Researcher: The target is a type II toxin-antitoxin system RelE/ParE family toxin from Caulobacter: MKPVIVTPRAYEDIRRLEAWLIDKDIAAAERVGPLLFNAMMSLSEFPERGVQALRSRGRELFVPFGAHGYVVRYRVEATRVLIATVHHSLERR

The starting minibinder is: SEKLEKKLKKALKKAISLRMDAEIPPNADDMSPEEIAEKLKKAGEAYEEIKKLVEVASKYPEYAKYARMLLKKASDEYEALIKKLSQ

Here is the predicted structure of the unmutated complex.
Amino acid sequence: MKPVIVTPRAYEDIRRLEAWLIDKDIAAAERVGPLLFNAMMSLSEFPERGVQALRSRGRELFVPFGAHGYVVRYRVEATRVLIATVHHSLERR
Amino acid sequence: SEKLEKKLKKALKKAISLRMDAEIPPNADDMSPEEIAEKLKKAGEAYEEIKKLVEVASKYPEYAKYARMLLKKASDEYEALIKKLSQ
Repeated sequence: MKPVIVTPRAYEDIRRLEAWLIDKDIAAAERVGPLLFNAMMSLSEFPERGVQALRSRGRELFVPFGAHGYVVRYRVEATRVLIATVHHSLERR
Repeated sequence: SEKLEKKLKKALKKAISLRMDAEIPPNADDMSPEEIAEKLKKAGEAYEEIKKLVEVASKYPEYAKYARMLLKKASDEYEALIKKLSQ
């Protein structure tokens, strides 16, 4: 199993997404953090869950939540899984 | 009132930021004792701020529930940091 490393950028993304939900739906905000971290930690055992990105060496994991969801962008390295960014599925990157 | 709810939302956003600043970083195995001590200070500050928030939010059940979840996370992180510093 490879350790999952959450980058500073990915932490900031999660903070931003959670803060947005606090404004819109406090109950959803409570649930989104655990959902995202559980999904990211699963990549330790199943690093291939996400789909291969076309123009990069990374993968993208779609995490369903309500009618939409979140996209976790990550790379599988020799000794670790590196979480690069997290975005809402309707967000433009 | 509406002003109180707005203040609670702002406080929750600050609490999330404080807690995440105290969270063990991606390279936690390489943290120096000084870095752990600094994180411990931030975790304690986050805990105290969230504890106040739980009390203020008591009349707003969903806010209080969220704040209690954050308090548990802050407490767990503090204990994890204490263990690391003691080892």

Modeller: All structures and binding effects discussed here are computed, not measured.

Researcher: I'm worried that binder mutations P26R and Y66V together might wreck binding. Should I be?

Modeller: Yes, binding is predicted to worsen, so the starting design remains the current lead. Its loop residue P26 rests against target I5, V6, T7 and Y11. Its Y66, in helix 3, hydrogen-bonds to target E18 and packs against E18, I22, I26, A29 and E30. The variant has no reliable pose. Valine probably cannot fill the ring's space, but either mutation could be responsible.

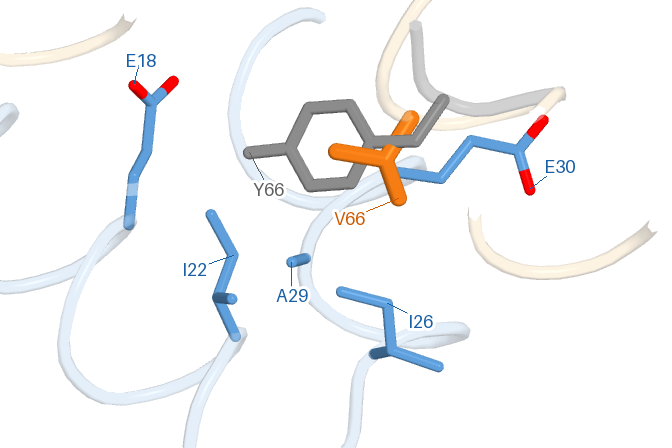
Y66V, with the old side chain gray, the new one orange, and target E18, I22, I26, A29 and E30 blue. The close-ups each come from a single predicted structure, whose polar contacts are dashed; a bond that most other predictions lack is treated as absent in the text.

Researcher: In which direction does E23K push binding?

Modeller: Upward, in the prediction, and it is carried forward. Both side chains at this loop position lie against target Y11, while binder I16 gains contact with target A19. Lysine's longer, positively charged chain may suit the aromatic ring better.

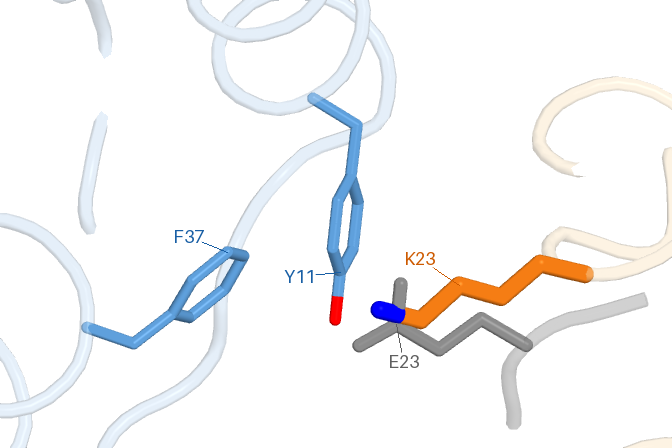
E23K beside target Y11 and F37.

Researcher: Does I16V weaken the interaction?

Modeller: Yes, the modelled interaction weakens, so I16 stays. From helix 1, isoleucine reaches target R15, E18, A19 and I22, whereas the shorter valine keeps only E18. A new salt bridge from binder D21 to target R15 apparently fails to compensate.

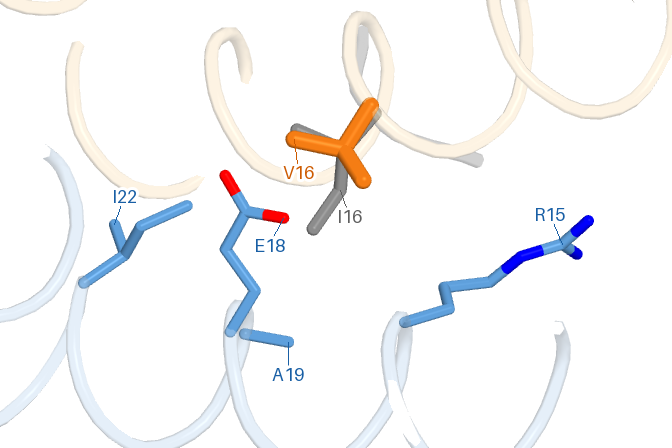
I16V beside target R15, E18, A19 and I22.

Researcher: Does binding get worse or better with M20G?

Modeller: Neither is expected, and the current lead stands. Glycine gives up most of this helix 1 methionine's contact with target R15, and binder L12 and E62 lose target I22 and I26, respectively. A new salt bridge between binder R19 and target E18 may offset that.

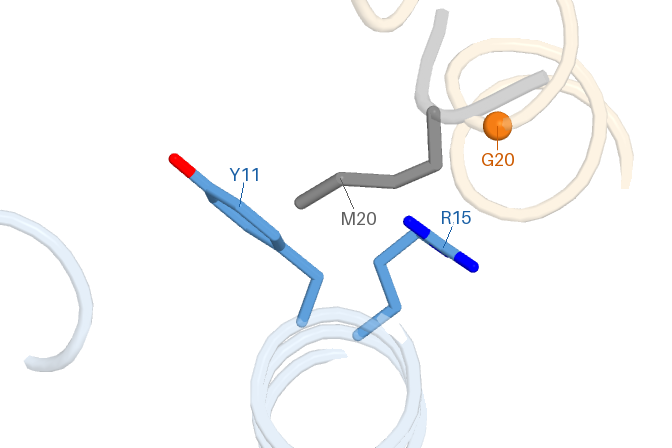
M20G beside target Y11 and R15.

Researcher: Hypothetically, would Y66W make binding worse or better?

Modeller: Far worse, by prediction, so tyrosine stays. No dependable pose emerges. The bulkier tryptophan may not fit among target I22, I26 and A29, and it lacks the hydroxyl to offer target E18.

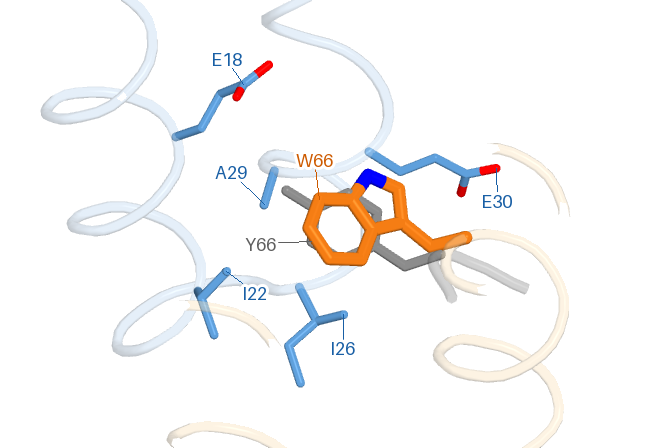
Y66W among target E18, I22, I26, A29 and E30.

Researcher: Does the I16K variant bind more tightly or more loosely than the current lead?

Modeller: Far more loosely, as computed, and it is dropped. Its placement is uncertain, but lysine would bring positive charge near target R15, where isoleucine provides nonpolar packing.

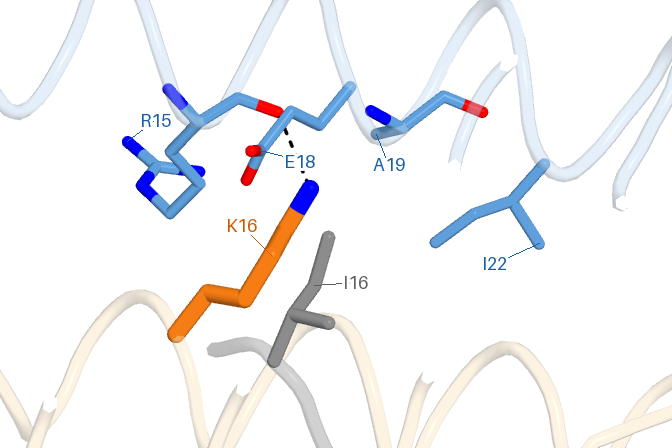
I16K beside target R15, E18, A19 and I22.

Researcher: Should I worry that I24W might wreck binding?

Modeller: No, it is predicted to enhance it and joins the current lead. Isoleucine in this loop has no consistent target contact, while tryptophan reaches target Y11. Packing between the aromatic side chains plausibly supplies the gain.

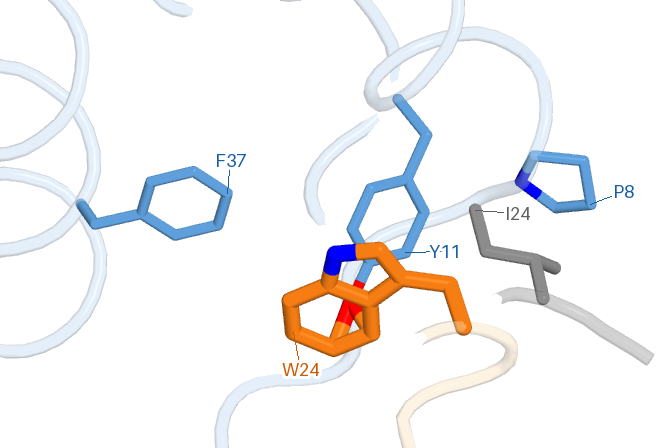
I24W near target P8, Y11 and F37.

Researcher: Which way do L12A and M20S together push binding?

Modeller: Sharply downward in the prediction, so neither is kept. In helix 1, L12 covers target I22 and M20 meets target R15, and with both shortened the binder finds no convincing placement. Since M20G is tolerated in an earlier step, I suspect L12A, but nothing isolates it.

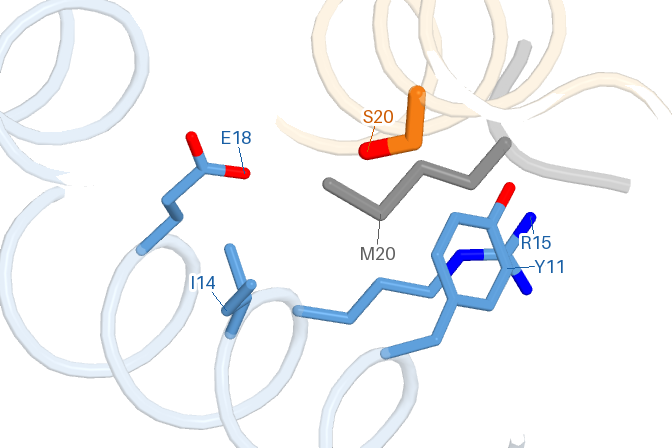
M20S near target Y11, I14, R15 and E18.

Researcher: Does Y63L weaken the interaction?

Modeller: Yes, the computed interaction is far weaker, and Y63 stays. This helix 3 tyrosine leans on target I26. Leucine may be unable to replace its broad ring, though there is no trustworthy pose to confirm that.

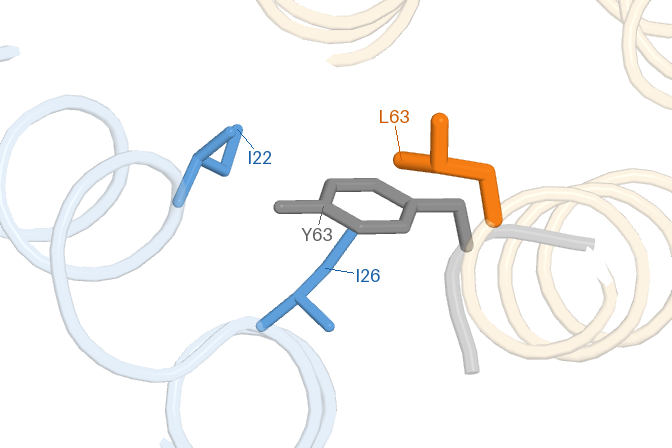
Y63L beside target I22 and I26.

Researcher: Can you tell me whether binding gets worse or better with K65S?

Modeller: Better, the prediction says, so it is kept. In helix 3, lysine's packing and salt bridge with target E30 give way to a serine hydrogen bond. Meanwhile binder I16, W24 and E62 lose touch with target I22, Y11 and I26, respectively. A compact polar group may suit E30, but the contacts don't readily explain the gain.

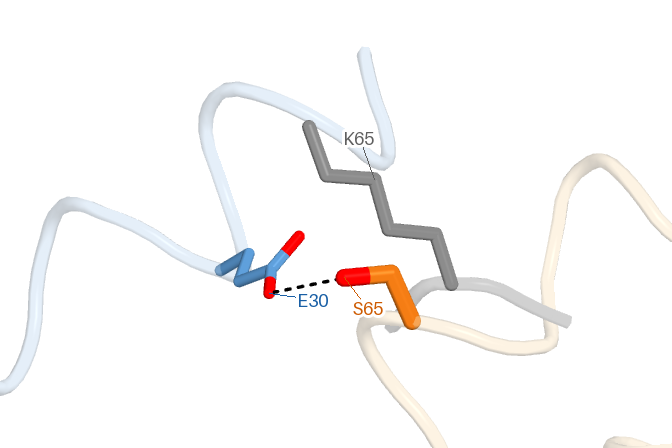
K65S beside target E30.

Researcher: Would K9E make this a worse binder or a better one?

Modeller: Much worse, as modelled, so K9 stays. This helix 1 lysine lies along target I22 and D23 and hydrogen-bonds to the D23 backbone. Glutamate cannot donate that bond and probably repels the aspartate, although its pose is unresolved.

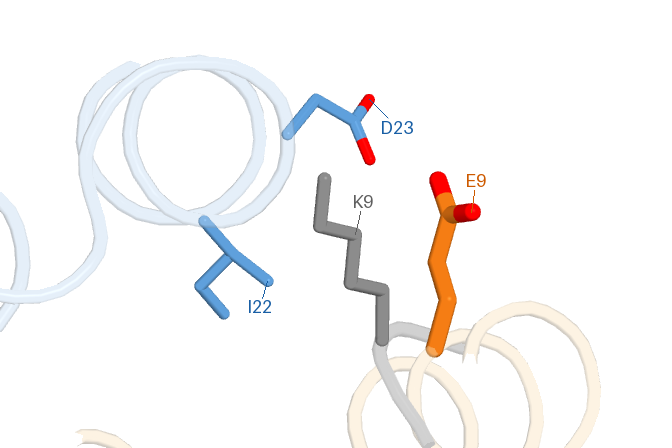
K9E laid onto the earlier design's pose, beside target I22 and D23.

Researcher: With I16V and A22L together, is binding tighter or looser?

Modeller: Predicted binding is tighter, and both enter the current lead. Valine keeps target R15 and E18 but loses A19. Binder position 22, in helix 1, makes no lasting target contact before or after, so contacts don't explain the improvement. I16V alone hurts earlier, which hints that leucine helps, but valine may also cost less now that binder I16 no longer reaches target I22.

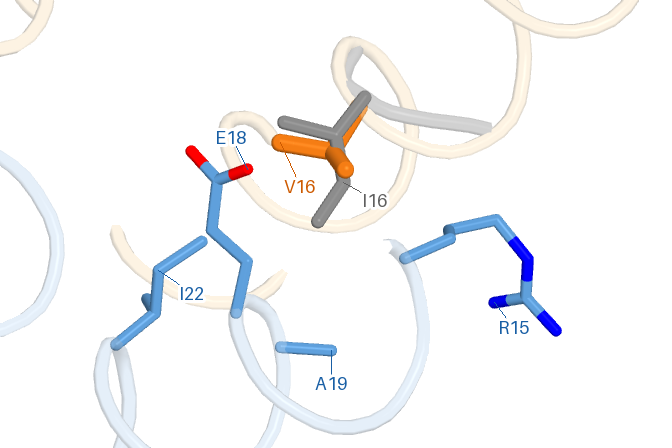
I16V near target R15, E18, A19 and I22.

Researcher: I'm worried S65T might wreck binding. Should I be?

Modeller: Binding is predicted to worsen, so serine stays. Threonine touches target E30 but loses the hydrogen bond, perhaps because its extra methyl group turns the hydroxyl away.

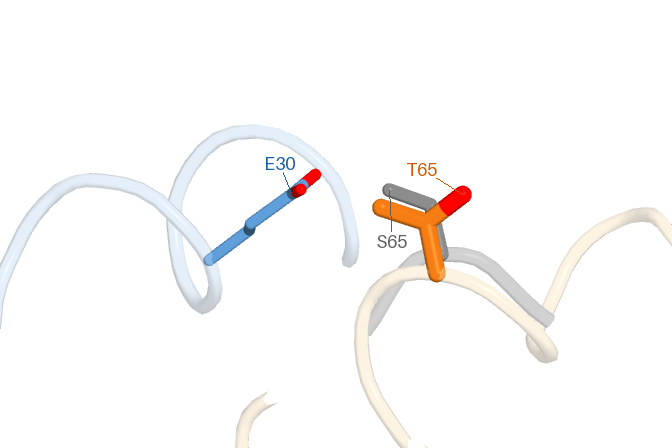
S65T beside target E30.

Researcher: In which direction does V16S push binding?

Modeller: Downward, as computed, and valine is retained. Valine sits against target R15 and E18, whereas serine only grazes R15. It seems too small and polar to cover the carbon stretches of those side chains.

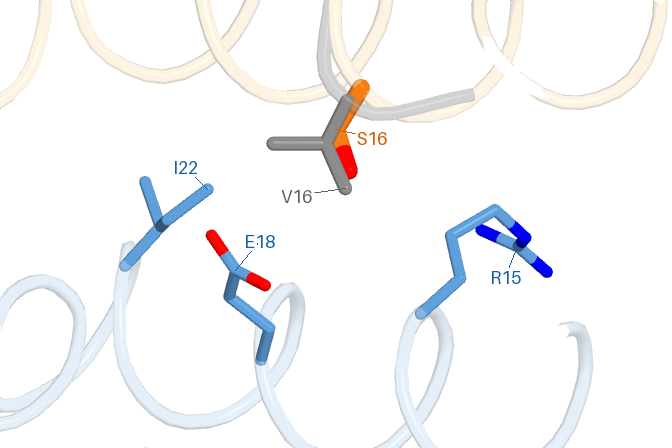
V16S near target R15, E18 and I22.

Researcher: Do K13F and K23F together weaken the interaction?

Modeller: Yes, greatly, in the prediction, so both lysines stay. In helix 1, F13 still touches target I22 and D23 but loses A19 and the salt bridge to D23. In the loop, F23 keeps target Y11 and adds T7 and P8. Binder E77 gains a hydrogen bond to target Y11, while binder R19 replaces M20 against target R15, bringing like charges together. The lost bridge and this repulsion may outweigh the gains, but the mutations' effects can't be separated.

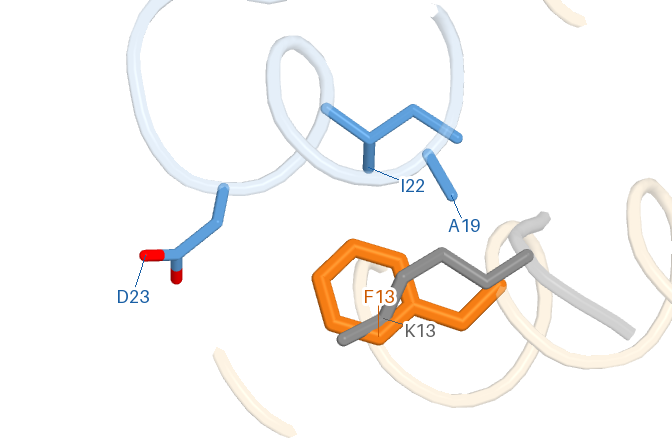
K13F beside target A19, I22 and D23.

Researcher: Does binding get worse or better with Y66R?

Modeller: It is expected to get far worse, and the current lead stands. The variant cannot be placed reliably. Charged arginine is probably a poor substitute for a ring lying over nonpolar target I22, I26 and A29, even with glutamates nearby.

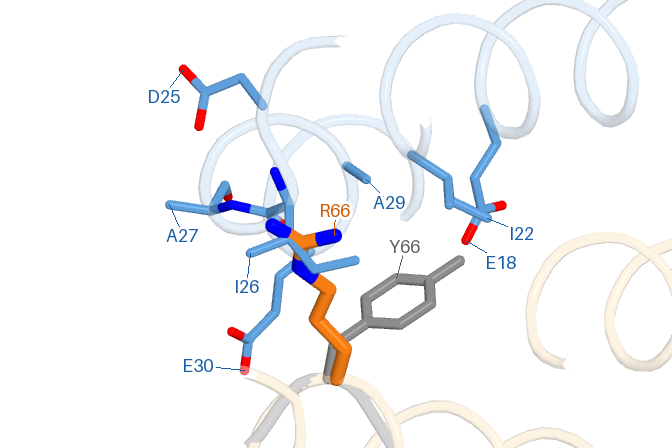
Y66R laid onto the earlier design's pose, near target residues including E18, I22, I26, A29 and E30.

Researcher: Hypothetically, would Y66F make binding worse or better?

Modeller: Worse, by prediction, so tyrosine remains. Phenylalanine preserves packing with target I22, I26, A29 and E30 but loses E18, hydrogen bond included. Binder V16 also loses target E18, and binder R19 approaches the like-charged target R15. This suggests that the hydroxyl matters as well as the ring.

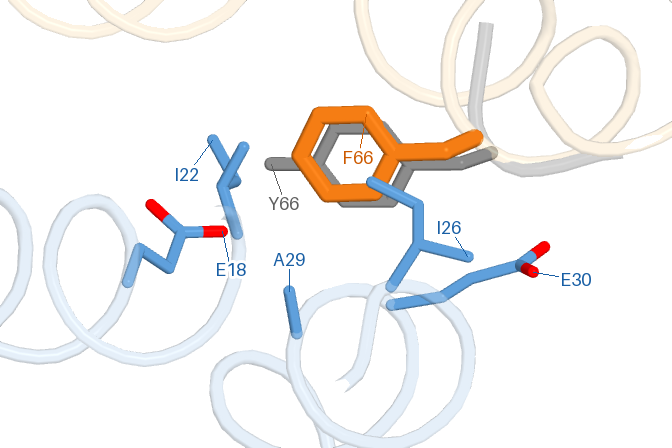
Y66F among target E18, I22, I26, A29 and E30.

Researcher: Does the K9G variant bind more tightly or more loosely?

Modeller: More loosely, as modelled, and it is set aside. Glycine only brushes target I22 and loses both the packing and the backbone hydrogen bond at D23. Binder P26 also leaves target P8. The penalty is milder than for K9E, consistent with glutamate adding repulsion.

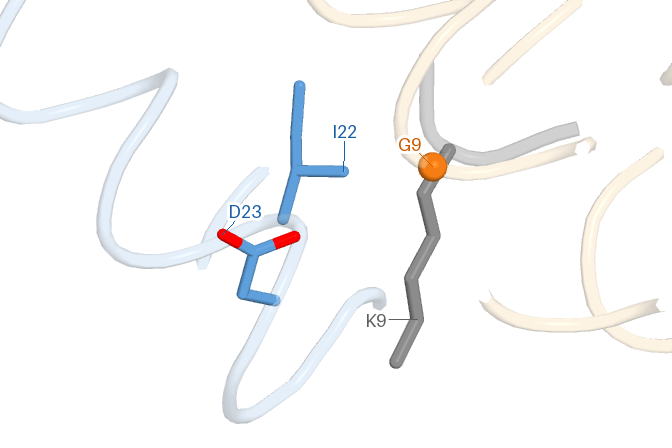
K9G beside target I22 and D23.

Researcher: Should I worry about L12I wrecking binding?

Modeller: Yes, predicted binding is far worse, so leucine stays. Both side chains meet target I22, leaving the drop unexplained by contacts. Isoleucine branches closer to the backbone, which might disturb helix 1 or its fit.

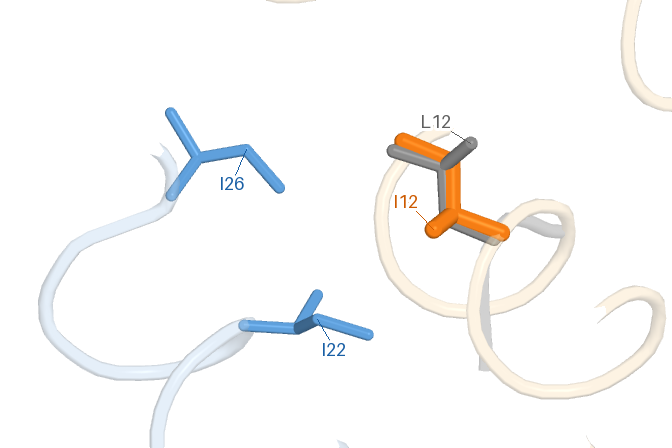
L12I near target I22 and I26.

Researcher: Which design ranks best overall?

Modeller: The one carrying I16V, A22L, E23K, I24W and K65S. It has a confidently modelled interface and is predicted to bind far better than the start. Its sequence is: SEKLEKKLKKALKKAVSLRMDLKWPPNADDMSPEEIAEKLKKAGEAYEEIKKLVEVASKYPEYASYARMLLKKASDEYEALIKKLSQ

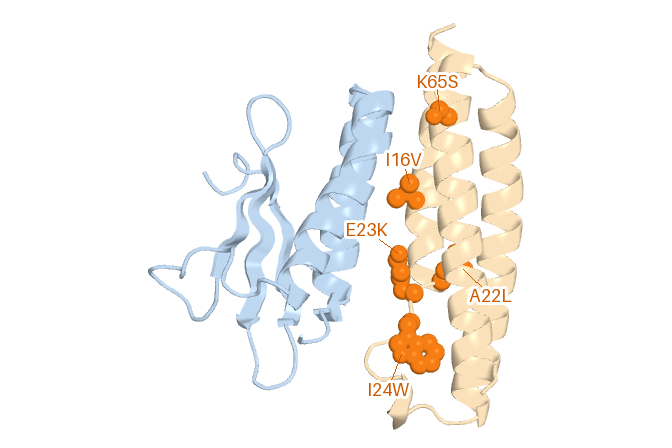
The final complex, with the target pale blue, the binder pale orange and side chains that differ from the start as orange spheres.

Researcher: What does this target want from a binder?

Modeller: The predictions favor closely fitted packing around target I22 and I26, supplied by binder L12, Y63 and Y66, with Y66 also hydrogen-bonding to target E18. They favor lysines at binder positions 9 and 13 facing target D23, a branched nonpolar residue at 16 against target R15 and E18, and serine at 65 for target E30. In the binder's loop, K23 suits target Y11. Binder W24 and L22 belong to the best design, though neither makes steady contact there, and M20 appears more dispensable.

The predictions argue against replacing binder Y63 or Y66, putting an acid or glycine at 9, placing a polar or charged residue at 16, or swapping both K13 and K23 for phenylalanine. Even the conservative L12I, S65T and Y66F lower predicted binding, so exact shape and hydrogen-bond geometry appear to matter alongside chemical class.